Fitting an antibody to a nucleotidyl transferase domain

The surface that the binder covered ran along a strand near the target's C-terminus, with a greasy face of the first helix on one side and polar loops and short helices nearby. The target was a polymerase nucleotidyl transferase domain-containing protein from Bacteroidota, and the binder was an antibody Fv. All structures and binding outcomes here were computed, not measured.

Target sequence: MIEKSIILGLILKIANSINPDKIFLIGSYASGNANNDSDIDLLVIKETKEPKYKRSIEIQRLLIGTKLPVDVVVYTNEEFEKEKNKNYSFVNVAIQDAQLMYERK

Starting design: VH: QVQLVQSGAEVKKPGSSVKVSCKASGYTLTSKLMHWVRQAPGQGLEWIGYIRFSDGGAEYNQKFKDKATITADESTNTAYMELSSLRSEDTAVYYCARRYYGILYWGQGTLVTVSS VL: DIQMTQSPSTLSASVGDRVTITCSASSSILNVHWYQQKPGKAPKLLIYTTSNLASGVPARFSGSGSGTEFTLTISSLQPDDFATYYCHQDFLNQFTFGQGTKVEVK

Here is the predicted structure of the unmutated complex.
């Protein structure tokens, strides 16, 4: 399992570099179910005009030197609010145990 | 709207056990964890542990590992906490708490009084 | 384990006062949450994720901080604000609470 301080540093690095609206920790680290093979899963809320499949590229480039197993998905606020109430959507499922790690003032 | 409703107050003798319940209602729940927290009279809040509804996995504060047993019934959306070998210092209000969209919601509390 | 220490333990204040409560963490953390508690009631969320007002909480409450030092401020104390306040960290679902700060009538 990846240490708390490493996850904390990762969140701060992303927040400082890309200025998102929010970062949620999701998946097994958020649900208390992580093991040695688990990825760090992040849901990032940021305004962007990029299509979904391209949005994480900037963040992955930022993290390449860390060699951390990080999965990042990026939603706009509108997409997030729309999707979080749809039963069985990715957002609805992911947010169930999510921990809000960062929110821009 | 998320509501957590706990079982009623209990008066117990030293050496006995008690089982407190916490039922989540109001909506379809989204969180899979239920936390337990206690507060002894005139004192602060202490985390006991949590249960994961999906698989019954529990994690405990080391202080409470030999005192508390946390279980859950997913079909009824109810978590349980059993306290064993009760002592007078186990007198406290016991709260359940559950996260919903990043925000922690609390039950009303269950007073457990241990006295001879 | 991350230890949370609040200061002061008790604070005597008058209506209209600016009240400041601090919470220190034993190591760096991202966020704290602040709760208000009145006798016989469950804790009520005031501030989540360091600085965000919970729904229905008056704007006189604010939170700030980073790293190891976090602050709850009440800009102008009201009669309803005499209560005990707790800071809380919940990183990776392991909770630690400050010991509490009782705000009482001067």
């Amino acid at each position: 399992m990846i240490e708390k301080s490493i996850i904390l540093g990762l969140i701060l690095k992303i927040a400082n570099s890309i200025n998102p609206d929010k970062i949620f920790l999701i998946g097994s680290y958020a649900s208390g179910n992580a093991n040695n093979d688990s990825d760090i899963d992040l849901l990032v809320i940021k305004e962007t005009k990029e299509p979904k499949y391209k949005r994480s590229i900037e963040i992955q480039r930022l993290l390449i030197g860390t060699k951390l197993p990080v999965d990042v998905v990026v939603y706009t606020n509108e997409e997030f609010e729309k999707e979080k109430n749809k039963n069985y959507s990715f957002v609805n499922v992911a947010i169930q145990d999510a921990q809000l790690m960062y929110e821009r003032k | 709207q998320v509501q957590l409703v706990q079982s009623g107050a209990e008066v117990k003798k030293p050496g006995s056990s008690v089982k407190v319940s916490c039922k989540a209602s109001g909506y379809t729940l989204t969180s899979k964890l239920m936390h337990w927290v206690r507060q002894a009279p005139g004192q602060g809040l202490e985390w006991i542990g949590y249960i994961r509804f999906s698989d019954g996995g529990a994690e405990y504060n080391q202080k409470f590992k030999d005192k508390a047993t946390i279980t859950a019934d997913e079909s009824t959306n109810t978590a349980y906490m059993e306290l064993s070998s009760l002592r007078s210092e186990d007198t406290a209000v016991y709260y359940c708490a559950r996260r919903y969209y990043g925000i922690l919601y609390w039950g009303q509390g269950t007073l457990v009084t241990v006295s001879s | 384990d991350i230890q949370m220490t609040q200061s002061p333990s008790t604070l005597s204040a008058s209506v209209g006062d600016r009240v400041t409560i601090t919470c220190s963490a034993s190591s760096s953390i991202l966020n704290v949450h602040w709760y208000q508690q009145k006798p016989g009631k469950a804790p009520k969320l005031l501030i989540y994720t360091t600085s965000n007002l919970a729904s229905g909480v008056p704007a006189r409450f604010s939170g700030s901080g980073s790293g190891t030092e976090f602050t709850l401020t009440i800009s102008s104390l009201q009669p309803d604000d005499f209560a005990t306040y707790y800071c809380h960290q919940d990183f990776l679902n392991q909770f630690t609470f400050g010991q509490g700060t009782k705000v009482e009538v001067k």

Binder residues are marked HC for the heavy chain or LC for the light chain, and unmarked residues belong to the target. Numbering is sequential along each chain and follows no antibody scheme. Each step was made on the running best, initially the starting design.

Step 1 put proline in place of LC Thr49, threonine in place of LC Leu92 and serine in place of LC Asn93, and was expected to weaken the complex greatly. LC Thr49 had rested on the target's Leu100, LC Leu92 had met Lys4 and Tyr29, and LC Asn93 had hydrogen-bonded to the Ala30 backbone. The variant could not be placed reliably, so the cause stayed open.

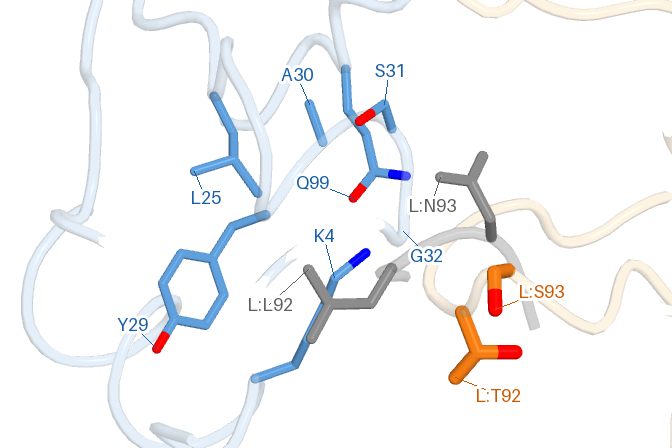
Threonine in place of LC Leu92 and serine in place of LC Asn93 near the target's Lys4, Tyr29 and Ala30, with old side chains gray, new ones orange and target residues blue. In every panel, a dashed line is a polar contact in that particular model; the text follows the consensus of the predictions, so the two can differ.

With asparagine in place of HC Tyr101, leucine in place of LC Ile29 and tyrosine in place of LC Phe91, the step 2 binder was predicted to hold the target far less firmly. HC Tyr101 had lain against Lys84 and Ile95, and LC Phe91 against Lys4, Ile7, Leu8 and Met101, while LC Ile29 only grazed Leu8. No dependable pose emerged, but losing one ring or burying a hydroxyl on the other could have been costly.

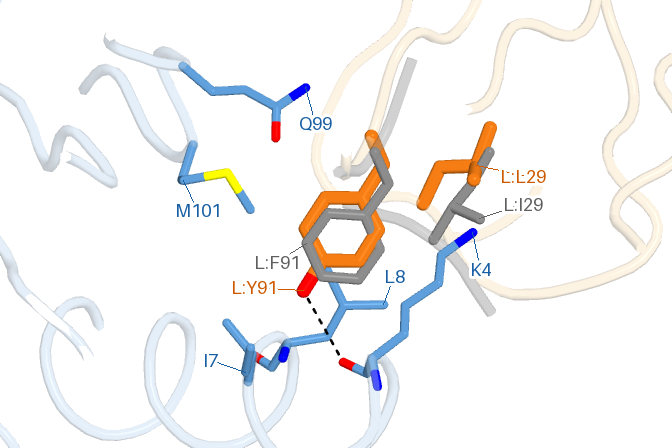
Tyrosine in place of LC Phe91 and leucine in place of LC Ile29, near the target's Ile7, Leu8 and Met101.

Relative to the running best, arginine in place of HC Gly102 and methionine in place of LC Leu30 made the modelled interaction much weaker in step 3. The glycine had brushed Ala98, and the leucine had nestled among Leu8, Ile11, Leu12 and Met101. Arginine may have lacked room, or methionine may have fitted poorly, but the new arrangement was too uncertain to tell.

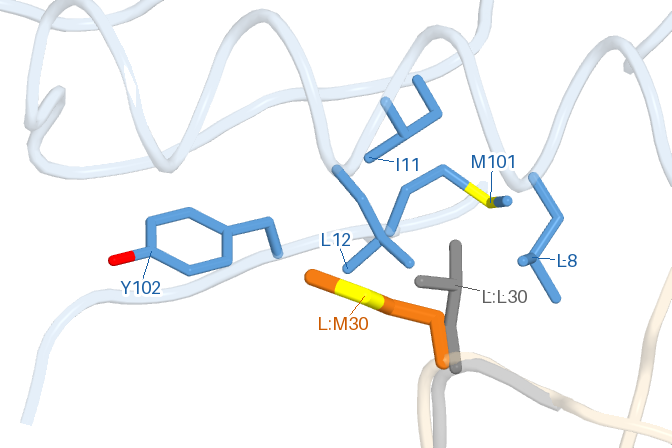
Methionine in place of LC Leu30, overlaid on the earlier design's pose beside the target's Leu8, Ile11, Leu12 and Met101.

The step 4 variant, with glutamate in place of HC Leu33 and arginine in place of LC Ser28, showed far poorer predicted binding. The leucine had leaned on the target's Ser31, and the serine had skimmed Leu8. Both replacements introduced charges, which are costly to shield from water, though no trustworthy pose was available to support that explanation.

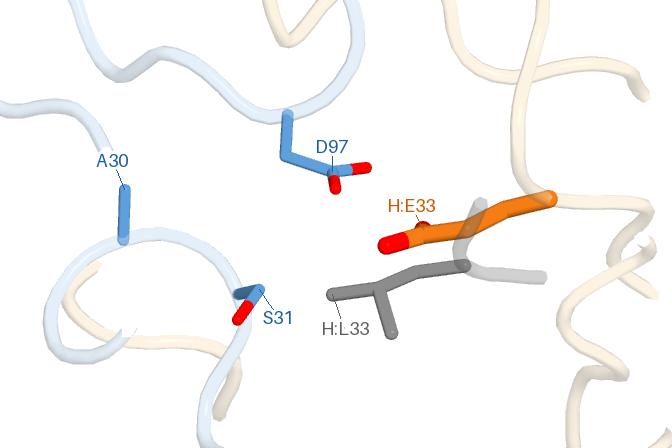
Glutamate in place of HC Leu33, near the target's Ala30, Ser31 and Asp97.

Had step 5's glycine in place of HC Ser31 and alanine in place of HC Lys32 been adopted, the target would, by prediction, have been held about equally tightly. Hydrogen bonds to Gln96 and Asp97 gave way to faint contact with Asp97, suggesting that those bonds contributed little net strength. The pair was not kept.

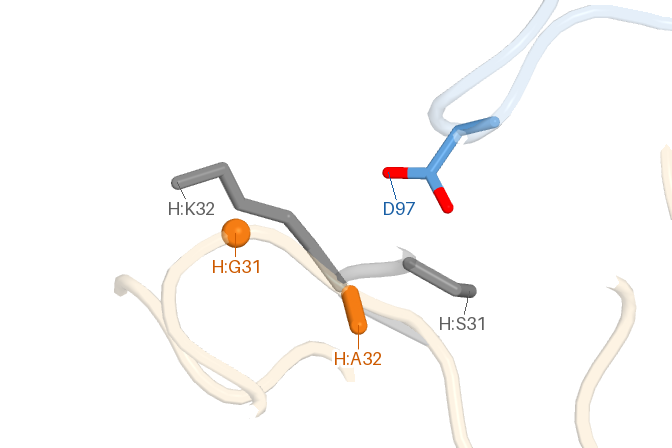
Glycine in place of HC Ser31 and alanine in place of HC Lys32 beside the target's Asp97, with the old binder overlaid on the new pose.

Step 6, tyrosine in place of HC Ser31 and threonine in place of LC Asn93, was classed as reducing predicted affinity. The serine had bonded to Gln96 and Asp97, and the asparagine to the Ala30 backbone. A bulky ring or a branched threonine might have crowded these sites, but the variant's position was unresolved.

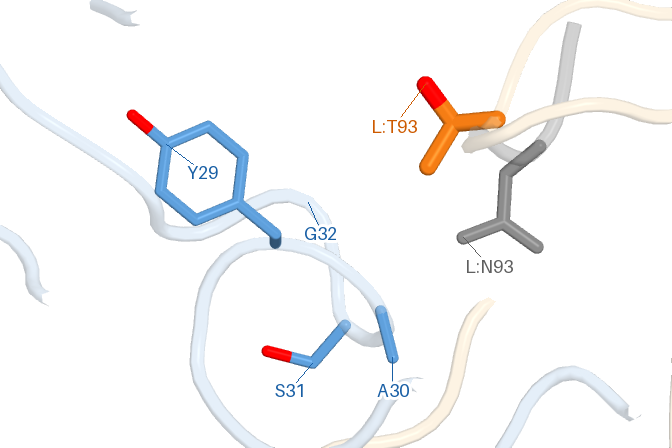
Threonine in place of LC Asn93, near the target's Tyr29 through Gly32.

In step 7, phenylalanine in place of HC Tyr50 and glutamate in place of LC Thr49 were expected to weaken the complex. The phenylalanine gave up a marginal contact with Gly32, and the glutamate still lay on Leu100, perhaps a poor neighbour for a charge. HC Arg99 gained contacts with Asp97 and Gln99, but HC Lys32 lost its bond to Asp97, and LC Leu30 slipped off Ile11 and Leu12.

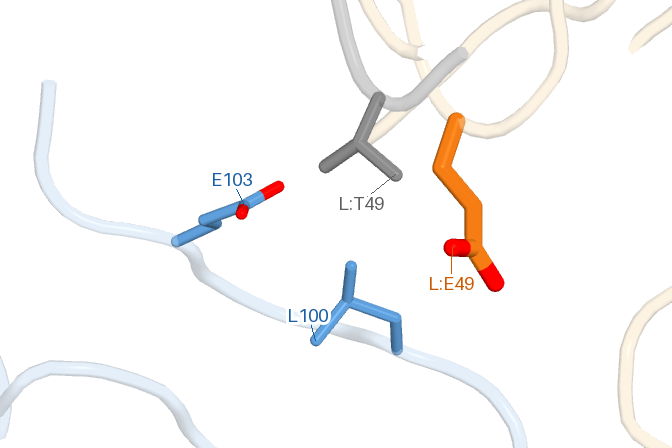
Glutamate in place of LC Thr49, near the target's Leu100 and Glu103.

With histidine in place of LC Asn52 and leucine in place of LC Asn93, the step 8 binder was predicted to hold the target more firmly. LC Asn52 had hydrogen-bonded to Glu103, whereas the histidine both bonded to that residue's backbone and lay against it. The leucine traded the Ala30 bond for light contact around Tyr29 through Gly32. The ring's added packing may have helped, although neither replacement was tried alone. Both entered the running best.

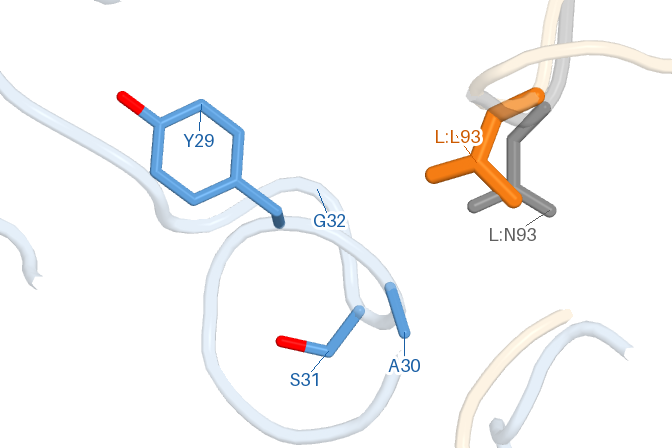
Leucine in place of LC Asn93, near the target's Tyr29 through Gly32.

Relative to that running best, glutamine in place of HC Leu33 and tryptophan in place of LC Leu92 made the computed interaction much weaker in step 9. The tryptophan kept the leucine's contacts and also reached Leu8, Leu25 and Met101. The glutamine, however, loosened from the target's Ser31, and amid other shifts HC Lys32 lost its bond to Asp97 and HC Tyr101 left Lys84. The larger ring may have displaced the binder, or the polar glutamine may have suited its site poorly.

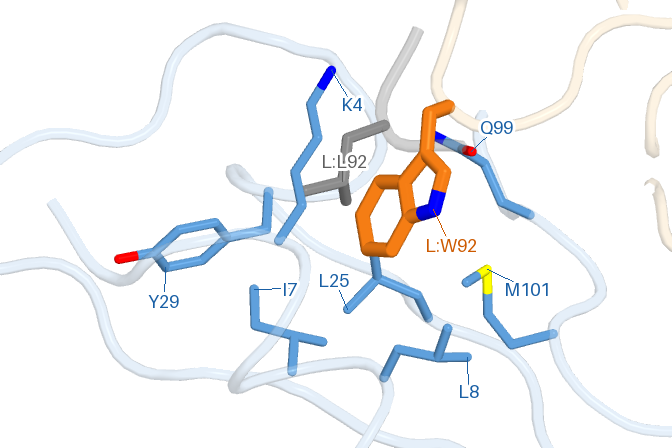
Tryptophan in place of LC Leu92, near the target's Lys4, Ile7, Leu8, Leu25 and Met101.

The step 10 variant, with phenylalanine in place of HC Leu29, asparagine in place of HC Lys32 and proline in place of HC Ile103, showed essentially unchanged predicted binding. The phenylalanine newly reached Ile95 and Gln96, the asparagine preserved the backbone bond to Asp97, and the proline, like the isoleucine, made no lasting contact. The extra packing brought no net gain, and the set was left behind.

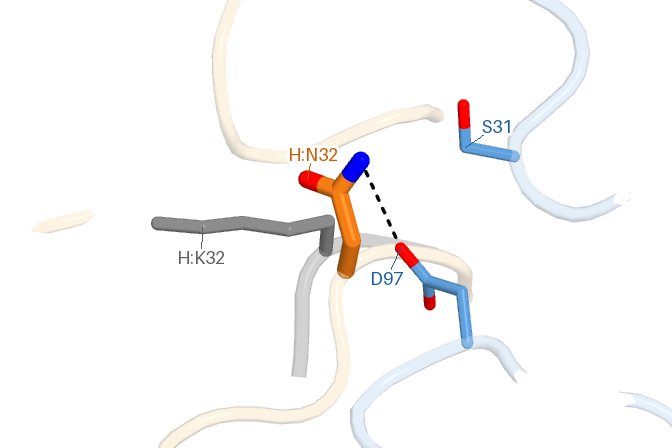
Asparagine in place of HC Lys32, near the target's Ser31 and Asp97.

Had step 11's threonine in place of HC Asp55, lysine in place of LC Tyr48 and phenylalanine in place of LC Leu93 been adopted, the predicted hold would have been far weaker. The lysine exchanged the framework tyrosine's contact with Leu100 for a salt bridge to Glu103. The phenylalanine pressed on Ala30, Ser31 and Gly32, while the threonine stayed at the fringe of Asn33. Possibly the salt bridge could not repay the lost packing, or the new ring crowded its site.

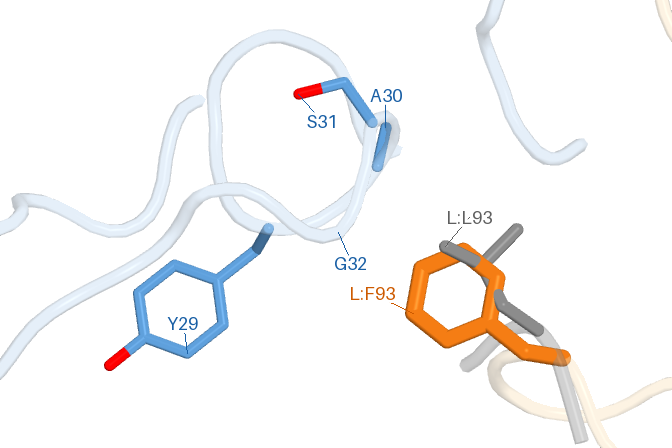
Phenylalanine in place of LC Leu93, near the target's Tyr29 through Gly32.

Step 12, phenylalanine in place of HC Leu33, threonine in place of HC Tyr101 and aspartate in place of LC Leu30, was classed as sharply reducing predicted affinity. No convincing pose was found. A carboxylate facing Leu8, Ile11, Leu12 and Met101 was a plausible liability, but the other replacements also altered side chains that had covered the target's Ser31, Lys84 and Ile95.

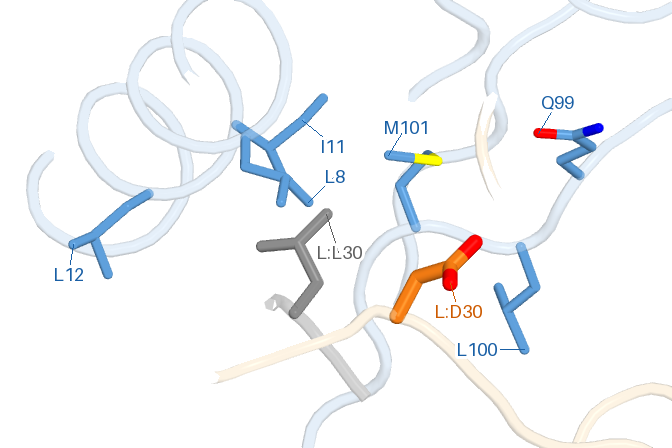
Aspartate in place of LC Leu30, near the target's Leu8, Ile11, Leu12 and Met101.

In step 13, phenylalanine in place of HC Leu29, asparagine in place of HC Lys32 and serine in place of HC Gly102 were expected to strengthen the complex. The serine settled on Leu100, which the glycine had hardly reached. The asparagine kept the bond to Asp97 and lay against it, while the phenylalanine made no stable contact. HC Tyr101 also gained Phe24, and HC Arg52 bonded to the target's Ser31 backbone. Comparison with step 10 pointed to the serine, although that step's proline might have masked a benefit from the shared pair. All three replacements entered the running best.

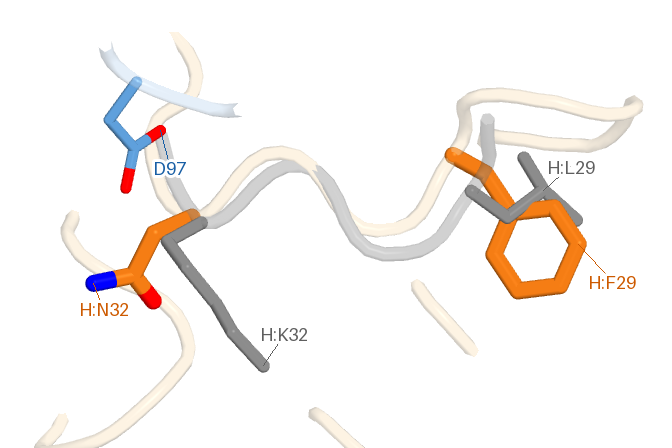
Asparagine in place of HC Lys32 and phenylalanine in place of HC Leu29, with the target's Asp97.

With proline in place of HC Arg99 and asparagine in place of LC Ser28, the step 14 binder was predicted to hold the target less firmly. The arginine's contact with Gln99 vanished, as did the bond from HC Arg52 to the target's Ser31. Since the asparagine merely skimmed Leu8, as the serine had, the short, rigid proline seemed the likelier cause.

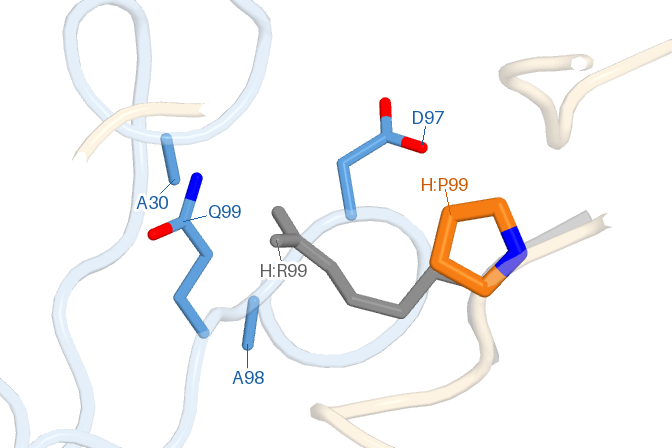
Proline in place of HC Arg99, near the target's Asp97, Ala98 and Gln99.

Relative to the running best, phenylalanine in place of HC Tyr50, proline in place of HC Arg99 and glutamate in place of LC Asp90 made the modelled interaction much weaker in step 15. The proline again abandoned Gln99, and the glutamate lost the aspartate's hydrogen bonds to that same residue. The steeper decline than in step 14 suggested that the acid's length mattered, though the phenylalanine, no longer grazing Gly32, may have contributed.

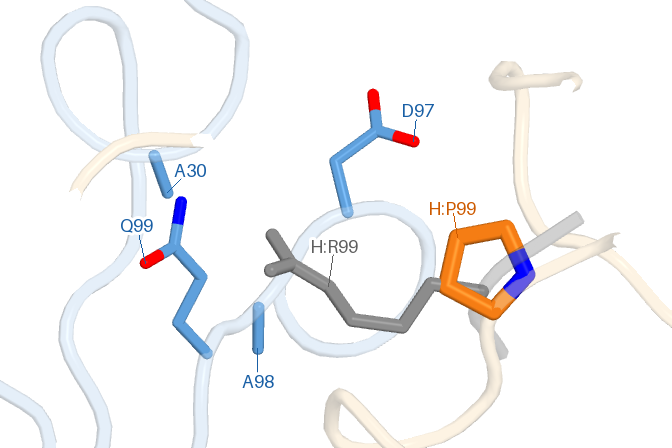
Proline in place of HC Arg99, with the target's Ala30 and Asp97 through Gln99.

The step 16 variant, with glutamine in place of HC Thr28, asparagine in place of HC Arg52 and valine in place of LC Ile29, showed far poorer predicted binding. The asparagine still bonded to the target's Ser31 and Asn33, but lacked the longer arginine's bond to Gly32 and its packing against Asn33. LC Tyr48 also left Leu100. The other replacements changed little in their own contacts, so lost reach was a reasonable suspect.

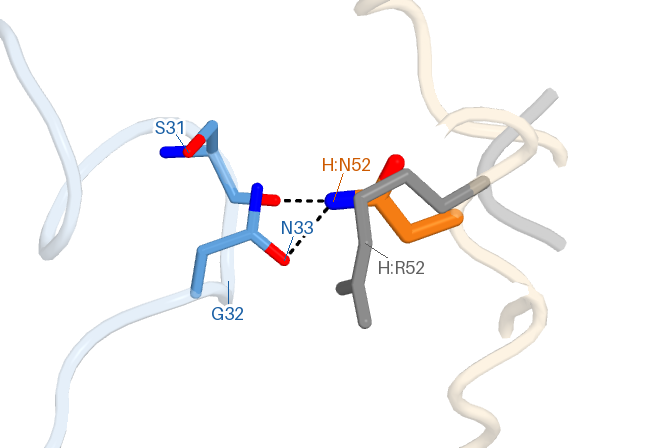
Asparagine in place of HC Arg52, near the target's Ser31, Gly32 and Asn33.

Had step 17's histidine in place of HC Thr30, histidine in place of HC Ser31 and glutamine in place of LC Phe91 been adopted, the predicted hold would have been far weaker. The histidines lost hydrogen bonds to Gln96 and Asp97, and the glutamine retained only Leu8 of the ring's partners. Because step 5 had tolerated similar polar losses, uncovering Ile7 and Met101 probably mattered more.

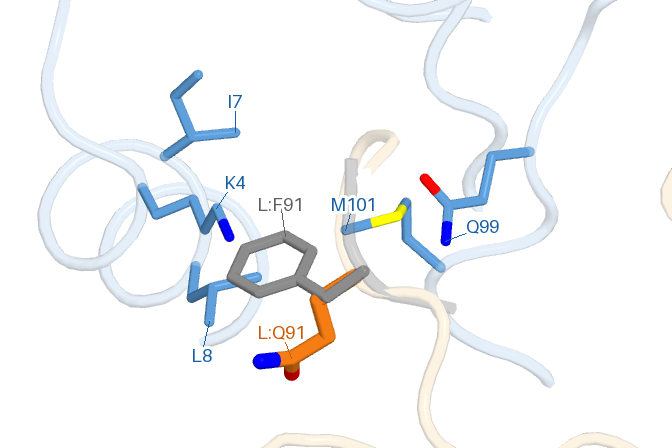
Glutamine in place of LC Phe91, near the target's Lys4, Ile7, Leu8 and Met101.

The best design overall came from step 13 and was predicted to bind far better than the start, with a confidently modelled interface. It carried LC His52, LC Leu93, HC Phe29, HC Asn32 and HC Ser102.

Final design: VH: QVQLVQSGAEVKKPGSSVKVSCKASGYTFTSNLMHWVRQAPGQGLEWIGYIRFSDGGAEYNQKFKDKATITADESTNTAYMELSSLRSEDTAVYYCARRYYSILYWGQGTLVTVSS VL: DIQMTQSPSTLSASVGDRVTITCSASSSILNVHWYQQKPGKAPKLLIYTTSHLASGVPARFSGSGSGTEFTLTISSLQPDDFATYYCHQDFLLQFTFGQGTKVEVK

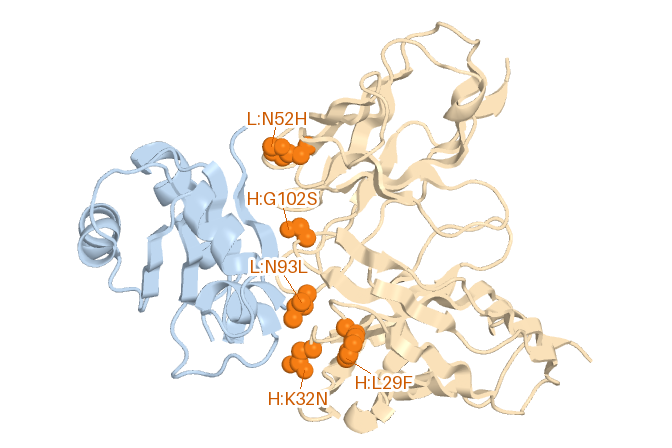
The whole final complex, with the target pale blue, the binder pale orange and side chains that differ from the start as orange spheres.

The predictions favored nonpolar side chains against the target's first helix and Met101, supplied by LC Leu30, LC Phe91 and LC Leu92, and an aromatic ring at HC Tyr101 against Phe24, Phe80 and Ile95. Along the strand, they favored the short LC Asp90 and long HC Arg99 at Gln99, the uncharged LC Tyr48, LC Thr49 and HC Ser102 around Leu100, and backbone hydrogen bonding to Met101 and Glu103 by LC Asn31 and LC His52. The loop around Gly32 suited a long hydrogen-bond donor, HC Arg52, whereas the bonds from HC positions 31 and 32 seemed more dispensable.

Since replacements always came in groups, the warnings remained inferences. The predictions disfavored sets that put charge or polarity on greasy patches, removed interface rings, or crowded bulk into HC position 102 or LC positions 92 and 93. Every set that replaced HC Leu33 also fared badly, and a new salt bridge or broader contact did not by itself promise tighter predicted binding.